# Substitutions in an antibody Fv against an ArsR family regulator

Target, an ArsR family transcriptional regulator from Actinomycetes: MADALSAAAEPTRRRLLQLLATGPRTVNELAEHFTVTRSAISQHLAVLADAGLVTARKDGRQRFYRVVPAGIAQLRAEINRFWSTELELLVHDATGTATQQPEEPPQ

Starting Fv: VH: QVQLQQPGADLVRPGVSVKLSCKASGYTILITAINWVKQRPGQGLEWIGMIQFWDGQTRLSQKFKDKATLTVDKSSSTAYMQLSSPTSEDSAVYYCARPSVTRGPFAYWGQGTLVTVSA VL: DIVLTQSPASLTVSLGQRATISCRASKSVTDAGKSYLEWYQQKPGQPPKLLIYRASNLESGIPARFSGSGSRTDFTLTINPVEADDVATYYCQQNYDAPKTFGGGTKLEIK

Backbone model:
């Protein structure tokens, strides 16, 4: 899970997750949608598996990949922490001169 | 319903590049690719190549590497194939096609564009 | 490139009989029990229409008289019984490797 955000940032791996969201698939079925080789798709799936985002299961002679719901939930949580209050405060600090307080009128 | 819309015909002078369009509809186009297929009159089907709609990456058969250029315009949901330096051998019907997201074959075909390269 | 050889190139049958079309691949298009071979019907002036995907699965809306079988390198499309509407050219295609090659086609005619 440590590298889930990094694993999902790569465009091919993101597309693989989108396809697998529609159901379990073999490498060959996934590769139909990509210009790269089946070997390259297998390598991408291995990265996603190491990050806990997909899992493979053998069913007879076939190896099916599927999304791991817990892994997707953790990815979402990591993204949400990225947009946490601390990040929003950092953004506000970088633009903080734009939120000046008016001085009270003298008198 | 996913549909692929192609113009019916295009008359082309030799040597003048032509750009064929394939307008896609449906949400699944964002997660799949567009394939291009050539069929000369009275002949069989020939795979030209494919383009990934989301990032523009292409793969062409070796026969077409110097003949065809594939592009996409995401804002108009349109895929394009440009034929460079057309000759009479490029006179054919050109189809675009894509797999079904769930089943994966060439489930959706455009109506084809008849390209006629005048002698 | 995977070469697909269809036989016969043309086939004439009577209405109500069985038509059998063969497709042979130059290398296996089967991996882990799934065969990446499709069958299409094409009538003049129309695009190809998907009939059978992954060798044996009937596409939605296609009559049950169409069926597919085979594995590895040898595949068969069967039409039984043949009806007048089946006059067309039939193509196999492999989606195992790029380039996604097609067979040469089989023209079906009715006596």
């Amino acid at each position: 899970m440590a590298d889930a955000l990094s694993a999902a940032a790569e465009p091919t791996r993101r597309r693989l997750l989108q396809l697998l969201a529609t159901g379990p698939r073999t490498v060959n079925e996934l590769a139909e949608h990509f210009t790269v080789t089946r070997s390259a798709i297998s390598q991408h799936l291995a990265v996603l598996a190491d990050a806990g985002l997909v899992t493979a299961r053998k069913d007879g002679r076939q190896r099916f990949y599927r999304v791991v719901p817990a892994g997707i939930a953790q990815l979402r949580a990591e993204i949400n922490r990225f947009w946490s209050t601390e990040l929003e405060l950092l953004v506000h600090d970088a633009t903080g001169t734009a939120t000046q307080q008016p001085e009270e009128p003298p008198q | 319903q996913v549909q692929l819309q192609q113009p019916g015909a295009d008359l082309v002078r030799p040597g003048v590049s032509v750009k064929l369009s394939c307008k896609a509809s449906g949400y699944t186009i964002l997660i799949t690719a567009i394939n291009w297929v050539k069929q000369r009159p009275g002949q069989g089907l020939e795979w030209i190549g494919m383009i990934q709609f989301w990032d523009g990456q292409t793969r062409l058969s070796q026969k077409f590497k110097d003949k065809a250029t594939l592009t996409v315009d995401k804002s108009s949901s349109t895929a394009y194939m440009q034929l460079s330096s057309p000759t009479s051998e490029d006179s054919a019907v050109y189809y675009c096609a894509r797999p079904s997201v769930t089943r994966g074959p060439f489930a959706y075909w455009g109506q084809g564009t008849l390209v006629t390269v005048s002698a | 490139d995977i070469v697909l050889t269809q036989s016969p190139a043309s086939l004439t049958v009577s209405l109500g009989q069985r038509a059998t079309i063969s497709c042979r691949a130059s290398k296996s298009v089967t991996d882990a029990g799934k065969s990446y071979l499709e069958w299409y019907q094409q009538k003049p002036g129309q695009p190809p229409k998907l009939l059978i995907y992954r060798a044996s699965n009937l596409e939605s809306g296609i009559p049950a008289r169409f069926s597919g079988s085979g594995s590895r390198t040898d595949f068969t499309l069967t039409i039984n019984p043949v009806e007048a509407d089946d006059v067309a050219t039939y193509y196999c295609q492999q989606n195992y490797d790029a380039p996604k090659t097609f067979g040469g086609g089989t023209k079906l005619e009715i006596k």

The starting heavy chain (HC) sits over the target's helical R15 and H33 and the F34–T35 loop. The light chain (LC) covers T26, the helical N28, E29, E32 and R38, and the region from R61 to F64. Unprefixed residues are the target's, and numbering is sequential along each chain.

All structures and binding changes here are computed, and none was checked by measurement. Each trial modifies the best design so far, called the reference.

## 1. LC G33R + LC Y96A

LC G33 in CDR-L1 grazes R61 and Q62, while LC Y96 in CDR-L3 packs on R38 and hydrogen-bonds to it through its backbone. The variant shows reduced predicted binding. No reliable pose emerges, but losing the ring against R38 or bringing arginine near R61 could each hurt.

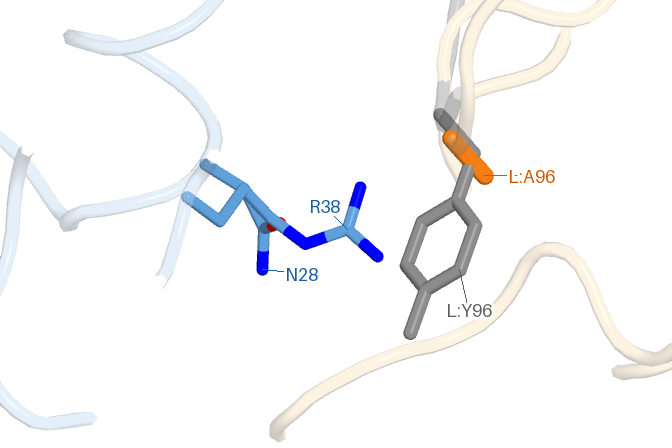
LC Y96A overlaid on the reference pose near N28 and R38, with the old side chain gray, the new one orange and target residues blue. Throughout, dashed lines are the polar contacts of just the one model drawn; a bond that most other predictions lack is treated as absent in the text.

## 2. HC T32N + HC M50F

HC T32 in CDR-H1 skims R15 and H33, and HC M50 in CDR-H2 lies against F34 and T35. Carrying these substitutions, the Fv is predicted to be a weaker binder. Its placement is uncertain; perhaps a rigid ring fits the loop less well than flexible methionine.

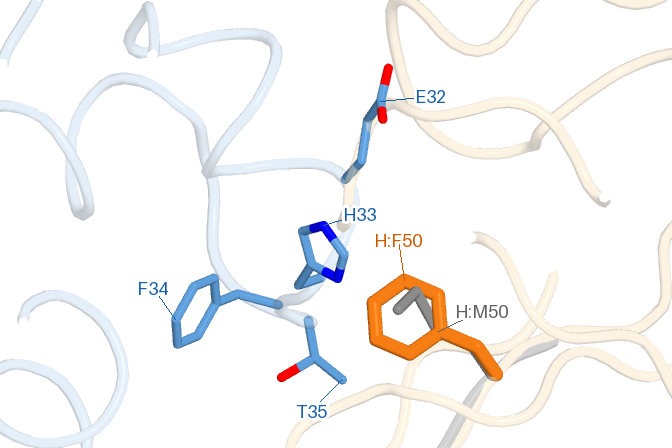
HC M50F overlaid on the reference pose near F34 and T35.

## 3. HC R59Y + LC Y96M

HC R59 in CDR-H2 packs on T35 and hydrogen-bonds to its backbone, while LC Y96 rests on R38. Predicted binding deteriorates versus the reference. There is no dependable pose, though a second loss involving LC Y96 hints that its ring matters.

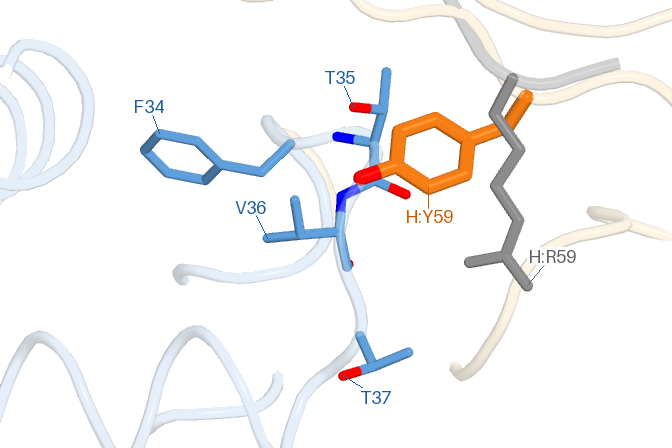
HC R59Y overlaid on the reference pose near T35 and V36.

## 4. HC Q52L + HC G104D

HC Q52 in CDR-H2 packs on F34 and T35, hydrogen-bonding to the T35 side chain and backbone. HC G104 in CDR-H3 brushes E32. Computationally, the variant binds unfavorably compared with the reference. The pose is unresolved, but leucine cannot make those side-chain hydrogen bonds, and aspartate might repel E32.

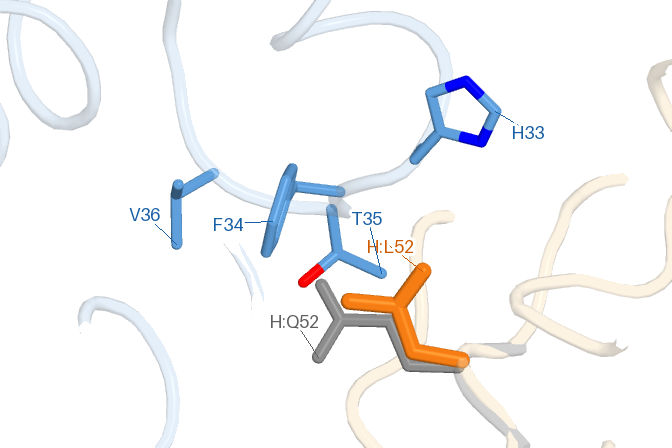
HC Q52L overlaid on the reference pose near F34 and T35.

## 5. HC G104R + LC R54H

HC G104 is only just within reach of E32, which forms a salt bridge with LC R54 in CDR-L2. My read of the prediction: a large gain in affinity, so this becomes the reference.

LC H54 packs on E29, while HC R104 makes no lasting target contact. HC T32 now packs on H33, the HC V101 backbone hydrogen-bonds to T22 and R25, and LC A32 loses its packing on Q62. The benefit may come from CDR-H3 settling differently, though neither substitution can be credited alone.

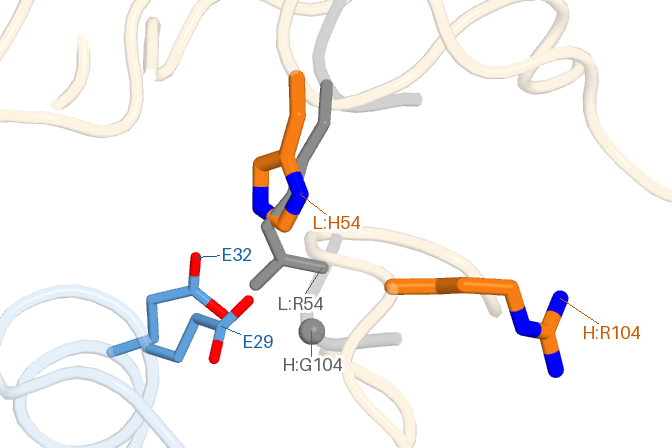
LC R54H and HC G104R with E29 and E32.

## 6. HC T102R + LC A32V

HC T102 in CDR-H3 grazes R25, and LC A32 in CDR-L1 grazes R61 and Q62. The variant shows sharply reduced predicted binding. With no trustworthy pose, I can only suggest charge repulsion at R25 or crowding by the branched valine.

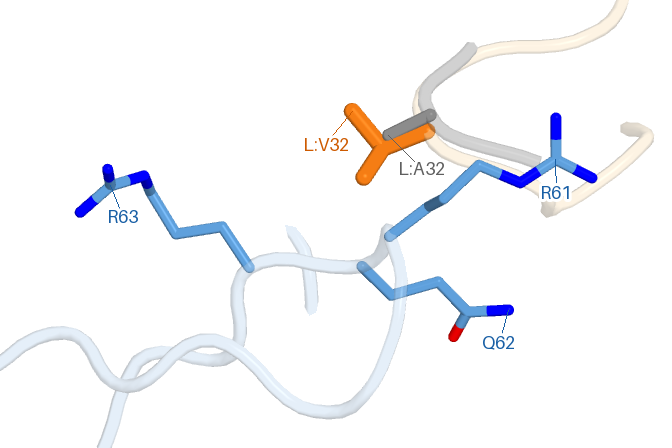
LC A32V overlaid on the reference pose near R61 and Q62.

## 7. HC W54N + HC R103V

HC W54 in CDR-H2 packs on R15 and F34. HC R103 in CDR-H3 lies against R25 and E29, forming a salt bridge with the latter. With this pair, the Fv is expected to be a much weaker binder. It cannot be placed reliably, but asparagine would offer R15 and F34 far less surface than tryptophan does.

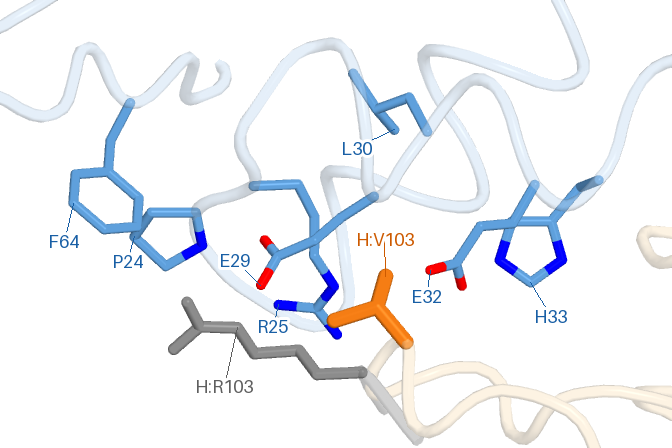
HC R103V overlaid on the reference pose near R25 and E29.

## 8. HC L30K + HC R103G

HC L30 in CDR-H1 skims R15, and HC R103 has its packing on R25 and salt bridge to E29. Predicted binding improves, and both substitutions carry forward.

HC K30 still only skims R15, and HC G103 hardly reaches R25 or E29, so the contacts don't explain the gain. The salt bridge appears dispensable, which casts more suspicion on HC W54N in trial 7.

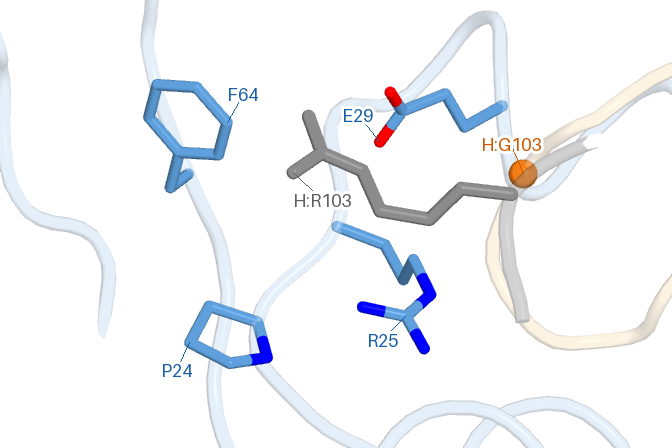
HC R103G with R25 and E29.

## 9. HC Q52K + HC P99Y

HC Q52 hydrogen-bonds to T35 and packs on the loop, while HC P99 in CDR-H3 rests on H33. Computationally, the variant binds very unfavorably compared with the reference. No convincing pose results. Lysine cannot both donate and accept hydrogen bonds as glutamine does, and tyrosine could crowd H33.

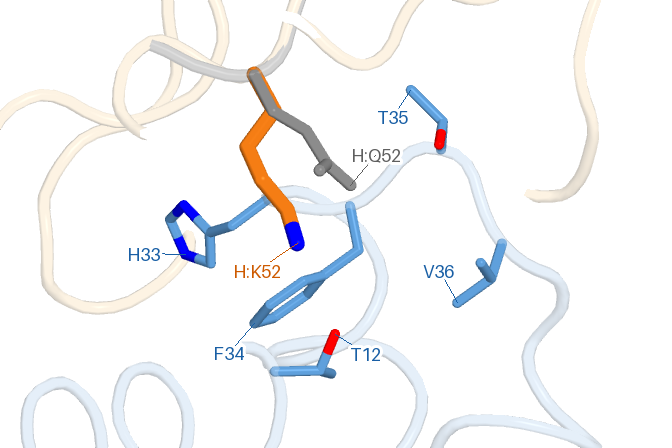
HC Q52K overlaid on the reference pose near F34 and T35.

## 10. LC A32G + LC K34I

LC A32 brushes R61 and Q62. Nearby, LC K34 forms a salt bridge with E29, and both packs on and hydrogen-bonds to Q62. I read this prediction as a gain in affinity, making it the new reference.

LC G32 makes a backbone-to-backbone hydrogen bond with Q62, and LC I34 keeps the packing there without lysine's polar contacts. Glycine may let CDR-L1 approach the target strand more closely, though the pair's effects can't be separated.

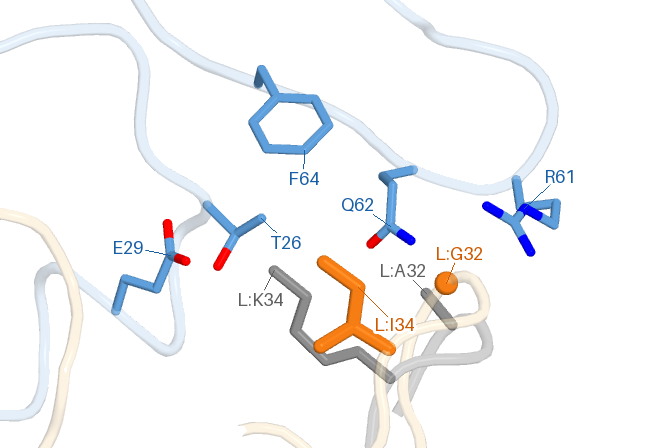
LC K34I and LC A32G with E29, R61 and Q62.

## 11. HC V101A + HC P105Y

In CDR-H3, HC V101 packs on L19 and hydrogen-bonds to T22 through its backbone, while HC P105 rests on E32. The variant shows greatly reduced predicted binding.

HC A101 gives up L19, and its backbone bonds to R25 instead. HC Y105 keeps E32 and hydrogen-bonds to the N28 backbone. However, HC M50 leaves F34, and LC D31 and LC G32 lose their hydrogen bonds. Lost hydrophobic packing and a shifted fit probably outweigh the additions.

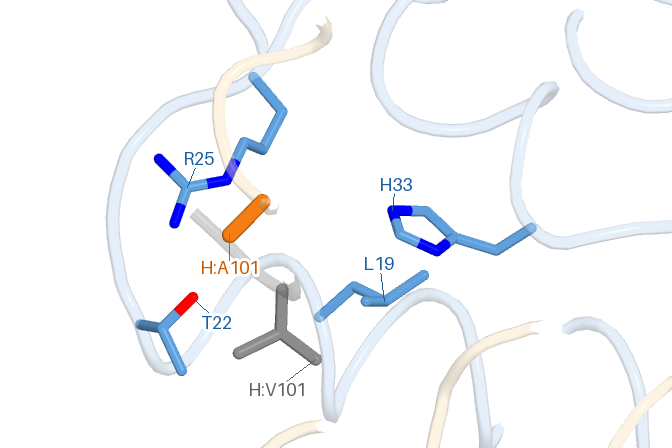
HC V101A with L19, T22 and R25.

## 12. HC I31D + LC Y36F

HC I31 in CDR-H1 packs on R15, Q18 and L19. LC Y36 in CDR-L1 hydrogen-bonds to T26 and packs on N28. Carrying both changes, the Fv is predicted to bind far more weakly.

HC D31 forms a salt bridge with R15, while LC F36 packs on N28 and R38 without the T26 bond. HC V101 loses L19 and T22, and LC D31 its N28 bond. The new charge pair seems poor compensation for the lost packing and hydroxyl.

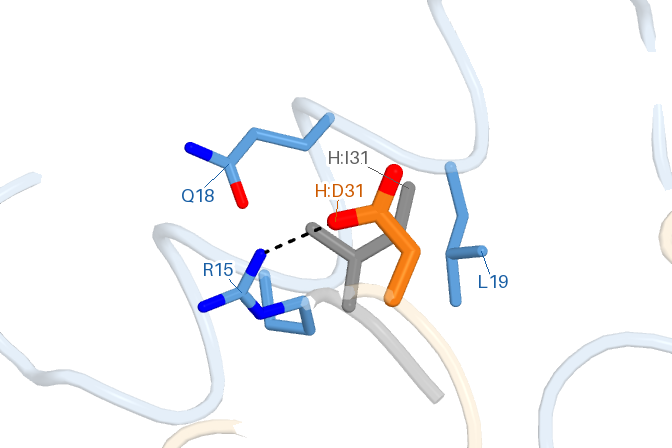
HC I31D with R15, Q18 and L19.

## 13. HC R59E + LC D97W

HC R59 packs on T35, and LC D97 in CDR-L3 forms a salt bridge with R38. Predicted binding deteriorates steeply.

HC E59 still packs on T35, but LC W97 finds no stable contact. Hydrogen bonds to T22, T26 and Q62 also go, despite new contacts with R25, N28 and H33. Removing the acid opposite R38 is my main suspect.

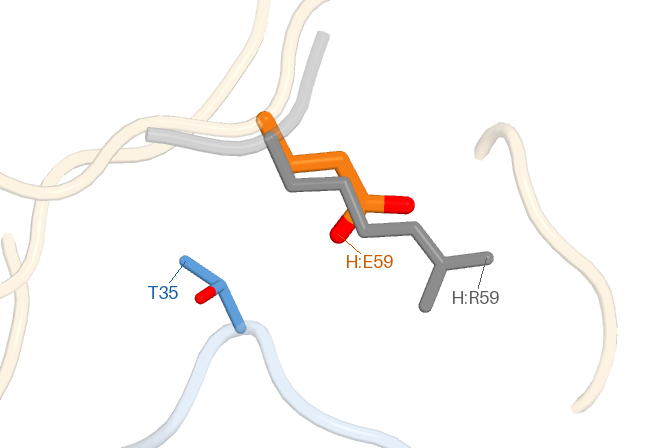
HC R59E with T35.

## 14. HC W54Y + LC Y96R

HC W54 lies against R15 and F34, and LC Y96 against R38. Computationally, the variant compares unfavorably with the reference.

HC Y54 keeps both partners, adding packing on P11 and a hydrogen bond to T12. LC R96 keeps the backbone bond to R38 but puts a positive charge beside it, and HC V101 loses T22. Repulsion is plausible, though lost ring packing would also account for the alanine and methionine variants.

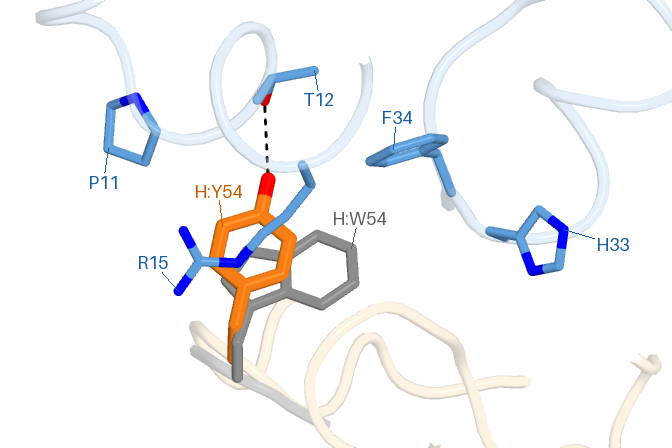
HC W54Y with P11, T12, R15 and F34.

## 15. HC I31P + LC Y36G

HC I31 covers R15, Q18 and L19, while LC Y36 engages T26 and N28. My read of the prediction: a large loss in affinity.

Neither new residue holds a target contact. HC V101 again loses L19 and T22, and LC D31 loses its N28 bond. Some packing appears at H33 and R25, but apparently too little to replace these side chains.

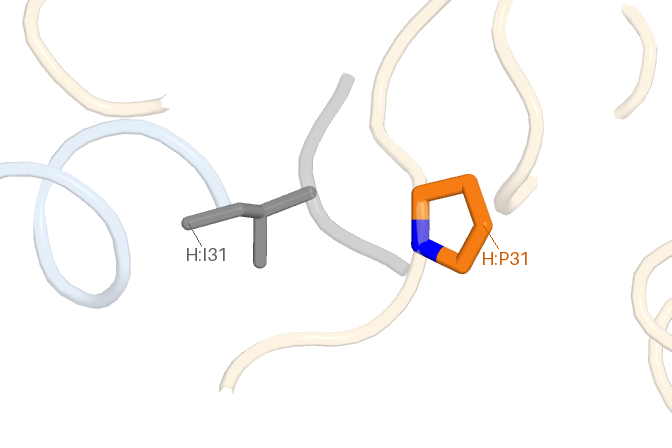
HC I31P with the old binder overlaid on the new pose, and no target residue close enough to draw.

## 16. LC D31Y + LC G32A

LC D31 in CDR-L1 hydrogen-bonds to N28, and LC G32 pairs with the Q62 backbone. The variant shows much poorer predicted binding.

LC Y31 and LC A32 only graze the target. Bonds to T22 and T26 also disappear, although LC K100 gains a salt bridge with E32. This loop seems to work best with small residues that hydrogen-bond at close range.

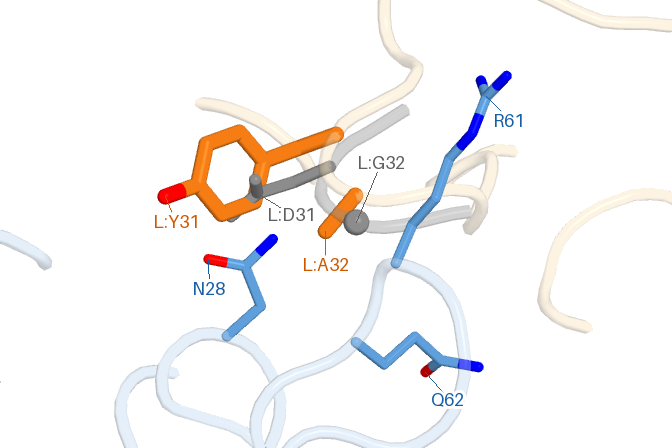
LC G32A and LC D31Y with N28, R61 and Q62.

## 17. HC R59K + HC G103R

HC R59 packs on T35, and HC G103 brushes R25 and E29. With this pair, the Fv is predicted to bind about as well as the reference, which stays in place.

HC K59 keeps T35, and HC R103 recovers its packing and the E29 salt bridge. Unless the two substitutions offset each other, that bridge adds little.

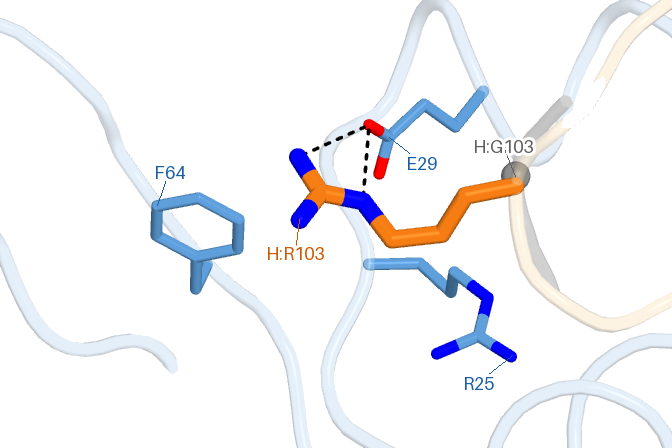
HC G103R with R25, E29 and F64.

## 18. HC Q52W + HC V101H

HC Q52 engages F34 and T35, while HC V101 contacts L19 and T22. Predicted binding falls far below the reference. The pose is undetermined, but both replacements are bulkier and could disrupt close fits. Leucine, lysine and tryptophan at HC 52 have all accompanied losses, suggesting that the amide matters.

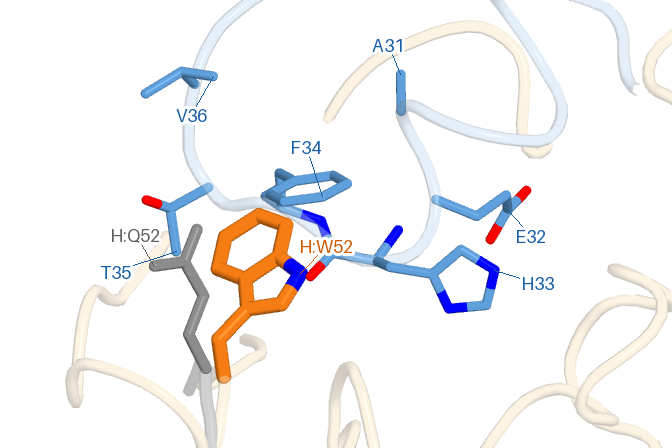
HC Q52W overlaid on the reference pose near F34 and T35.

## The resulting design

The best design comes from trial 10 and carries HC L30K + HC R103G + HC G104R + LC A32G + LC K34I + LC R54H. It is predicted to bind far better than the start, with a confidently modelled interface.

Final Fv: VH: QVQLQQPGADLVRPGVSVKLSCKASGYTIKITAINWVKQRPGQGLEWIGMIQFWDGQTRLSQKFKDKATLTVDKSSSTAYMQLSSPTSEDSAVYYCARPSVTGRPFAYWGQGTLVTVSA VL: DIVLTQSPASLTVSLGQRATISCRASKSVTDGGISYLEWYQQKPGQPPKLLIYHASNLESGIPARFSGSGSRTDFTLTINPVEADDVATYYCQQNYDAPKTFGGGTKLEIK

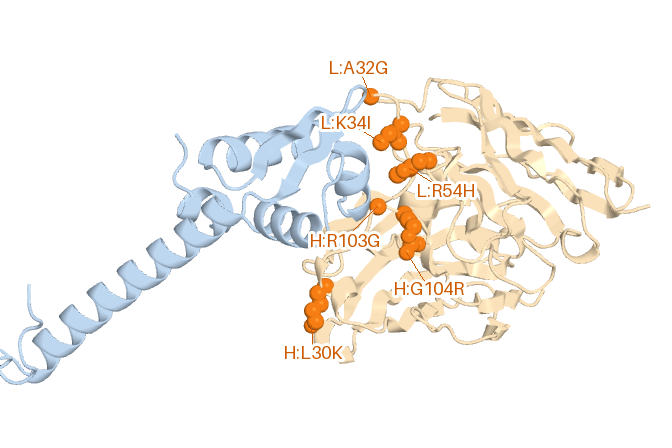
The final complex, with the target pale blue, the binder pale orange and side chains that differ from the start as orange spheres.

## What this target wants

Every trial pairs two substitutions, so these preferences are inferences. On the heavy chain, the predictions favor aliphatic side chains at HC 31 and HC 101 against the R15–L19 helix face. They also favor a large aromatic at HC 54 against R15 and F34, methionine at HC 50 along the loop, and glutamine at HC 52 to hydrogen-bond with T35. Prolines at HC 99 and HC 105 rest on H33 and E32.

On the light chain, they favor aspartate at LC 31 for N28, glycine at LC 32 and isoleucine at LC 34 for Q62, and tyrosine at LC 36 for T26. R38 is best served by tyrosine at LC 96 and an acid at LC 97.

Salt bridges to E29 and E32 look optional, with histidine packing on E29 from LC 54 instead. The predictions argue against trading hydrophobic packing for a charge pair, placing positive charge beside R38, and enlarging the small residues at LC 31 and LC 32.